# Side-chain chemistry of a minibinder for a Marinomonas sulfur transferase

The site addressed here, on a TIGR01244 family sulfur transferase from Marinomonas, is largely polar. It combines amide side chains, charges of both signs and glycine-rich loops with a few nonpolar groups. A binder that covers such a surface must make up for the water it displaces, which calls for a close fit and well-placed polar partners.

Target sequence: MLRKIITDNYSVSEQISLDDVDTLAKSGVTLIICNRPDGEEEGQLPFADIAAYAKEKDIRAEHIPFVGGQMAESDVEAFKAAIQNAKNIHAYCRTGNRSGQIWQAAQ

Starting binder, 66 residues: SVEEFLRRQELAPPIDVYRNFIEFVRRNGGSVSRAKRILNELFKKYDLDKPEDFRRFIEELIRRYQ

All structures and outcomes below come from structure prediction, and no binding has been measured. The binder meets the target through helix 2, helix 3 and the loop that follows. Each candidate is made from, and compared with, the working design, meaning the best one so far.

## 1. P13M, Y18F and F43A

Binder loop residue P13 has no persistent contact with the target. Y18, in helix 2, rests against target Q104. F43, in helix 3, lies against target Q101 and Q104 and forms a backbone hydrogen bond to Q101.

This variant's predicted binding far outperforms that of the starting binder, and it becomes the working design. M13 remains free of lasting contacts, F18 touches both glutamines, and A43 keeps the contacts of F43. Binder L39 now meets target Q104, N40 hydrogen-bonds to Q104, and K44 reaches target V76. Removing a hydroxyl and a bulky ring may let the helices settle more closely, although this candidate cannot separate the three mutations.

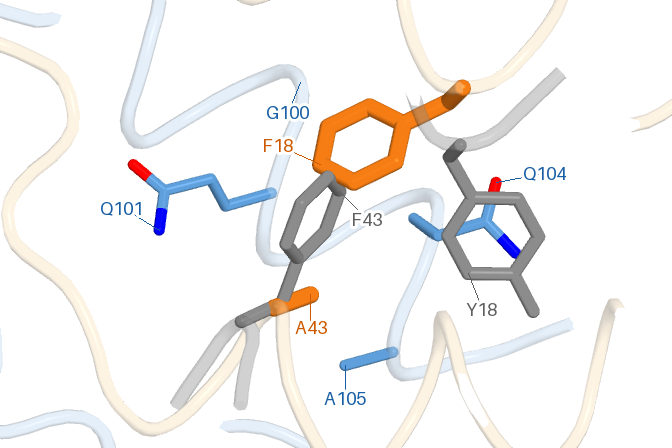
F43A and Y18F near target G100, Q101, Q104 and A105, with old side chains in gray, new ones in orange and target residues in blue. In every panel, a dashed line is a polar contact in that particular model; only those that persist from model to model count as bonds in the text.

## 2. R19P

Binder R19, in helix 2, only grazes target I6.

The model suggests that R19P enhances recognition of the target, and the mutation joins the working design. P19 makes no lasting target contact, so the contacts do not explain the gain. Proline restricts the backbone and usually disturbs a helix, so an indirect effect on the shape of helix 2 is possible.

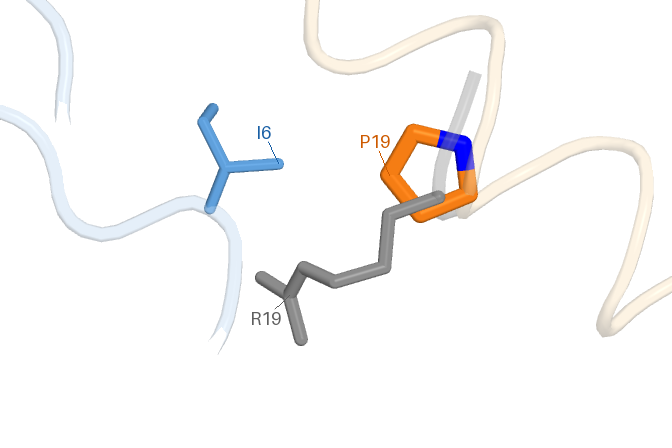
R19P beside target I6.

## 3. K50R

Binder K50 sits in the loop after helix 3 and has no regular partner on the target.

With K50R, the binder is predicted to bind about as tightly as the working design, which keeps K50. R50 also stays clear of the target, as might be expected for a swap that preserves charge outside the interface. Binder N40 loses a hydrogen bond to the backbone of target Q107, apparently at little cost.

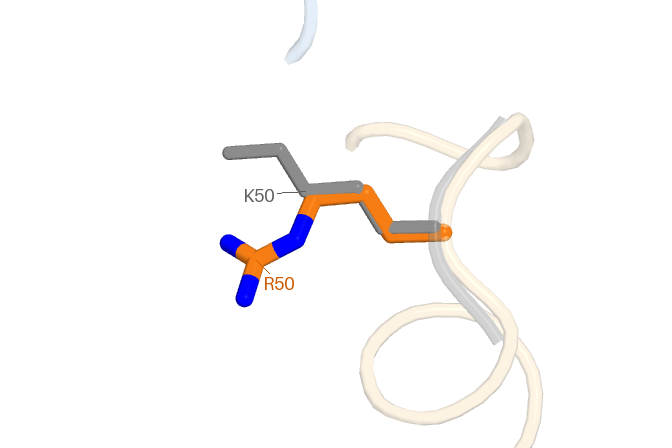
K50R, with no target residue near enough to be drawn.

## 4. I15Q, K44R and D49W

Binder I15, in helix 2, touches target K4 and N97. K44, in helix 3, lies along target M71, E73, V76 and A105 and forms a salt bridge with E73. Loop residue D49 forms a salt bridge with target R94, hydrogen-bonds to T95 and N97, and rests against T95.

Predicted binding by this variant trails the working design by a wide margin, and the mutations are discarded. The model cannot place the binder reliably, so no new contacts can be read. D49W replaces a compact anion with a large ring and is a plausible cause, but the polar Q15 and the broader head of R44 may also matter.

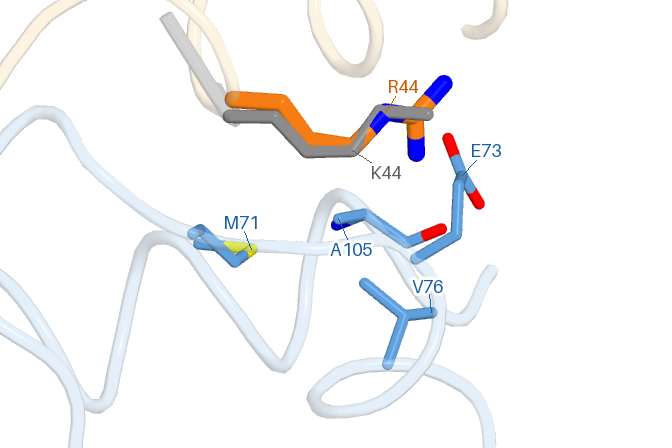
K44R, with the variant laid onto the earlier design's pose, near target M71, E73, V76 and A105.

## 5. D47E

Binder D47, in the loop after helix 3, sits against target G68.

As a result of D47E, predicted affinity decreases sharply, and D47 stays. No dependable pose emerges. The charge is unchanged and the side chain is only one methylene longer, so the modest contact with G68 hardly explains the result. Aspartate may fit a tight space here or support the loop's conformation.

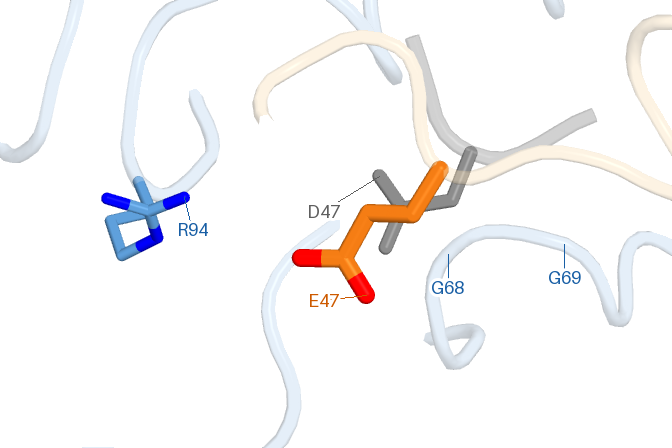
D47E near target G68, G69 and R94.

## 6. D16G, K36Q and D49E

Binder D16, in helix 2, forms a salt bridge with target K4, while K36, in helix 3, only brushes target Q104. D49 engages target R94, T95 and N97.

The variant's modelled binding underperforms the working design, and it is not retained. G16 has no lasting contact, though binder M13 now touches target K4, and Q36 hydrogen-bonds to target Q104. E49 keeps the interactions with R94 and T95 but loses N97. Binder L48 also leaves target N97 and forms a backbone hydrogen bond to Q101 instead. The lost salt bridge and the release of N97 could each outweigh the gains.

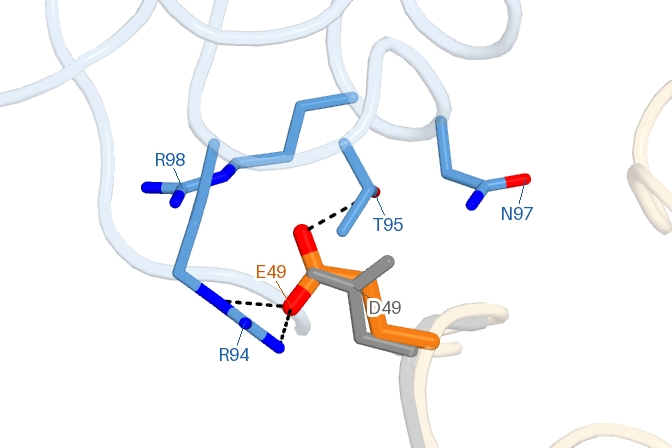
D49E near target R94, T95, N97 and R98.

## 7. K44L, Y46N and D49G

Binder K44 pairs with target E73 and lies beside M71, V76 and A105. Loop residue Y46 makes a backbone hydrogen bond to target Q101, and D49 bonds to target R94, T95 and N97.

The model suggests that these mutations severely hinder recognition of the target, and the working design is unchanged. The binder's position becomes uncertain. Neither leucine nor glycine can form a salt bridge, and glycine also makes a loop more flexible. Either loss might be responsible, and the share of Y46N is unknown.

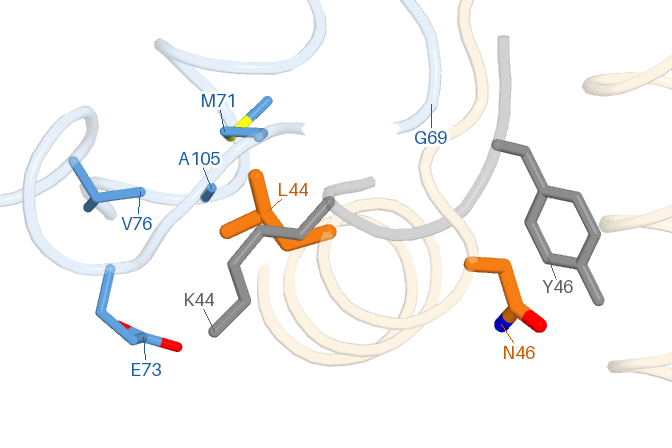
K44L and Y46N, with the variant laid onto the earlier design's pose, near target G69, M71, E73, V76 and A105.

## 8. K44Y

Binder K44 offers its hydrocarbon stem to the patch around target M71, V76 and A105, and its positive tip to E73.

With K44Y, the binder is predicted to bind more loosely, so lysine stays. Y44 covers the same residues plus target A72, and binder A43 gains contact with target A105. However, the salt bridge disappears, as does the bond from binder N40 to target Q107. Because that bond is also lost in candidate 3 with little effect, the missing charge is the likelier cause.

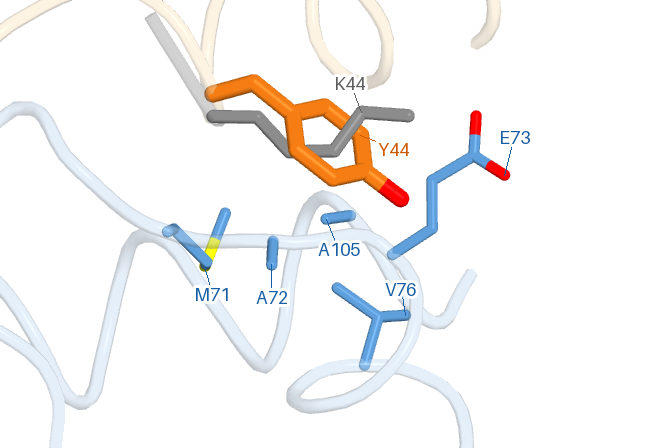
K44Y near target M71, A72, E73, V76 and A105.

## 9. D16N, L39M and K44Y

Binder D16 and K44 form salt bridges with target K4 and E73, respectively. L39, in helix 3, leans on target Q104.

Computed binding by this variant falls far behind that of the working design, and none of the mutations is kept. N16 only skims K4, M39 still meets Q104, and Y44 covers the lysine's patch without its charge. Binder A43 gains target A105, while I15 loses target N97. The drop exceeds that of K44Y alone, which suggests an added cost from D16N, L39M or both. Neutralizing D16 is the more evident chemical loss.

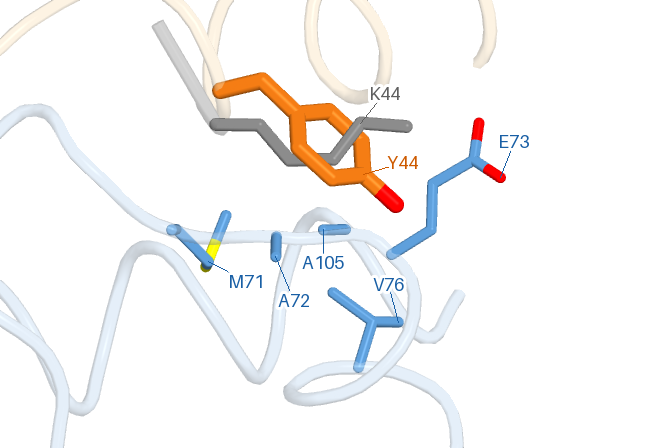
K44Y in this triple variant, near target M71, A72, E73, V76 and A105.

## 10. F18Y

Binder F18 lies against target Q101 and Q104, and this mutation restores the starting residue.

As a result of F18Y, expected affinity drops steeply, and F18 is retained. Y18 touches the same glutamines, but binder L39 and N40 lose the contacts with target Q104 that appear in candidate 1. Binder I15 trades its packing against target N97 for a backbone hydrogen bond and reaches V12, while D49 adds contact with target R94. The hydroxyl probably fits poorly and shifts the binder. This single reversal suggests that Y18F contributes to the gain in candidate 1.

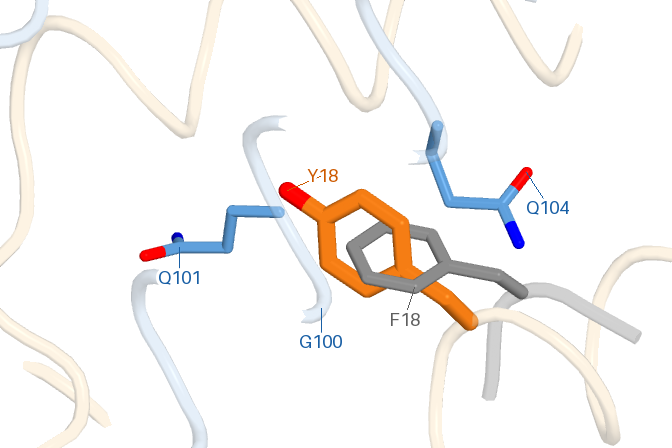
F18Y near target G100, Q101 and Q104.

## 11. Y46H, D47S and D49T

In the binder's loop, Y46 bonds through the backbone to target Q101, D47 touches target G68, and D49 engages target R94, T95 and N97.

The variant's predicted binding greatly underperforms the working design, which stands. The model finds no trustworthy arrangement of the complex. Serine and threonine can hydrogen-bond, but they strip negative charge from a loop facing target R94. That may explain the decline, although no mutation is isolated.

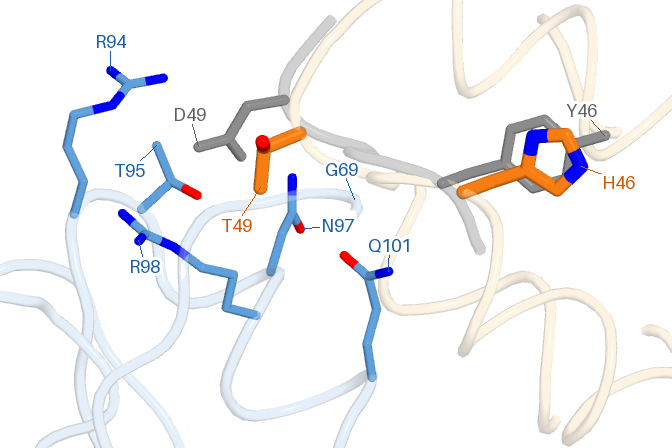
D49T and Y46H, with the variant laid onto the earlier design's pose, near target G69, R94, T95, N97, R98 and Q101.

## 12. L39P, N40Q and D47L

Binder L39 rests on target Q104. Its neighbor N40 touches target A105 and hydrogen-bonds to Q104 and the backbone of Q107. D47 meets target G68.

The model suggests that this combination strongly impairs recognition, and it is set aside. The docking is too uncertain to interpret. Proline may kink helix 3, glutamine may overshoot the partners of N40, and leucine alters a position already sensitive in candidate 5.

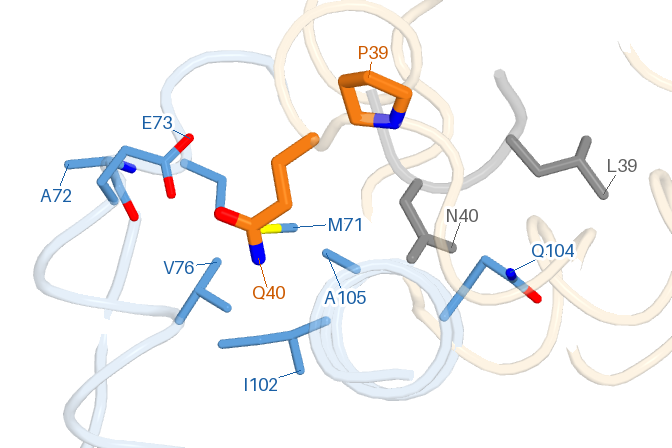
N40Q and L39P, with the variant laid onto the earlier design's pose, near target M71, V76, Q104 and A105.

## 13. F18H

Binder F18 presents a nonpolar ring to target Q101 and Q104.

With F18H, the binder is predicted to bind far more loosely, and phenylalanine stays. The complex has no well-defined pose. Histidine is aromatic but smaller and more polar. Together with F18Y, this suggests that the position favors a ring without polar atoms, even though its neighbors are glutamines.

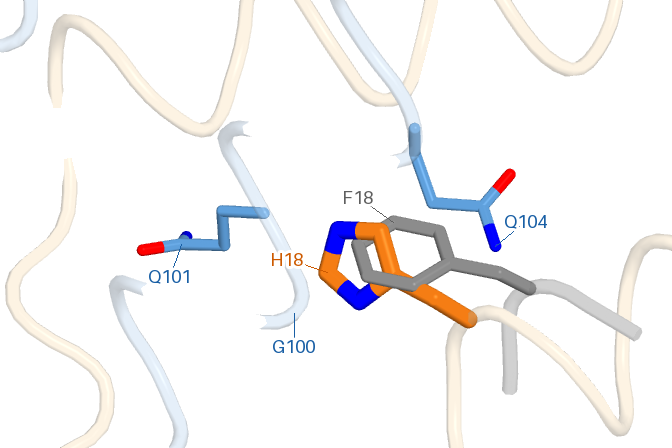
F18H near target G100, Q101 and Q104.

## 14. F18A, A43Q and K44Q

Binder F18 and A43 both touch target Q101 and Q104, with a backbone hydrogen bond from A43 to Q101. K44 spans the patch around target E73.

Modelled binding by this variant trails far behind the working design, and it is dropped. A18 reaches only Q104, while Q43 keeps the alanine's contacts. Q44 touches target M71, bonds to it backbone to backbone and hydrogen-bonds to E73, but loses V76, A105 and the salt bridge. Binder I15 moves from target N97 to I6, and the hydrogen bonds from binder N40 to target Q107 and from L48 to target N97 disappear. Reduced packing and the lost charge may both contribute.

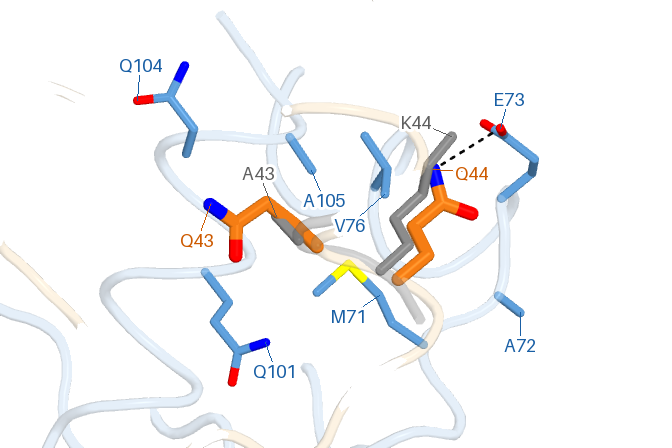
K44Q and A43Q near target M71, E73, V76, Q101, Q104 and A105.

## 15. D49L

The carboxylate of binder D49 pairs with target R94, and the residue also hydrogen-bonds to T95 and N97.

As a result of D49L, predicted affinity decreases greatly, and D49 remains. The model no longer settles on a credible pose. Leucine resembles aspartate in branching but has neither charge nor side-chain hydrogen bonding, so polar chemistry appears essential here. Consistent with this, glutamate is the only replacement tried at this position that appears in a confidently placed binder.

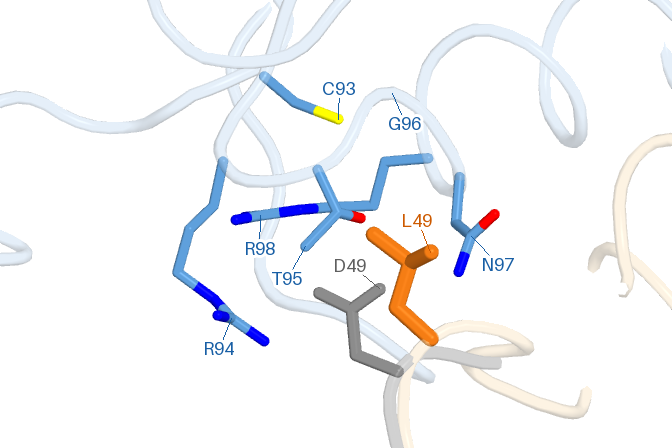
D49L, with the variant laid onto the earlier design's pose, near target R94, T95, G96, N97 and R98.

## 16. I15W

Binder I15, in helix 2, fits against target K4 and N97.

The I15W variant's computed binding falls far short of the working design, and the mutation is not adopted. W15 keeps K4 and reaches target V12 and G96, but loses N97. The large ring may not fit the space that isoleucine occupies, and its extra reach does not appear to compensate.

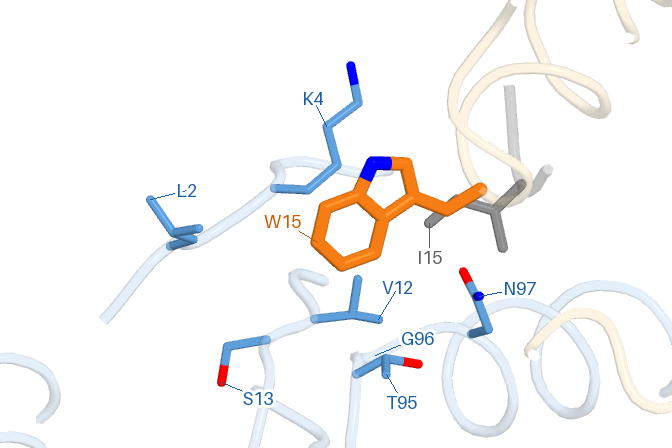
I15W near target K4, V12, G96 and N97.

## The best design

Candidate 2 is the best overall, carrying P13M, Y18F, R19P and F43A. It is predicted to bind far better than the starting binder, and its interface is modelled with confidence.

Final sequence: SVEEFLRRQELAMPIDVFPNFIEFVRRNGGSVSRAKRILNELAKKYDLDKPEDFRRFIEELIRRYQ

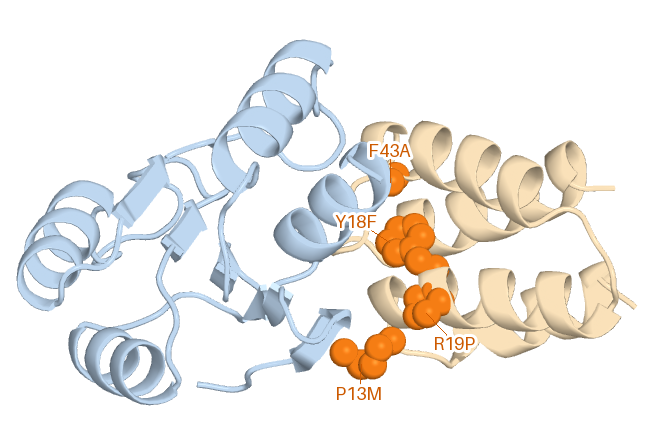
The final complex, with the target in pale blue, the binder in pale orange and side chains that differ from the start as orange spheres.

## What the target wants from a binder

At the center of the site, the predictions favor nonpolar packing against target Q101 and Q104. Phenylalanine at binder position 18 is the best-supported choice, since tyrosine and histidine each carry a large predicted cost. L39, A43 and the hydrogen-bonding N40 surround it, and the backbones of A43 and Y46 bond to target Q101, although these positions are never varied alone.

Around this center, the predictions favor complementary charges: binder D49 against target R94, T95 and N97, K44 against target E73 and its nonpolar neighbors, and, on less direct evidence, D16 against target K4. They also favor the short aspartate at binder position 47 and a compact nonpolar residue at 15, which joins L48 in touching target N97. Proline at 19 helps in the model for reasons the contacts leave open, while position 50 accepts lysine or arginine.

The changes to avoid, by these predictions, are neutralizing the salt bridges, adding polarity to the ring at 18, lengthening D47 and placing a bulky ring at 15. A side chain that touches more of this target does not necessarily improve predicted binding.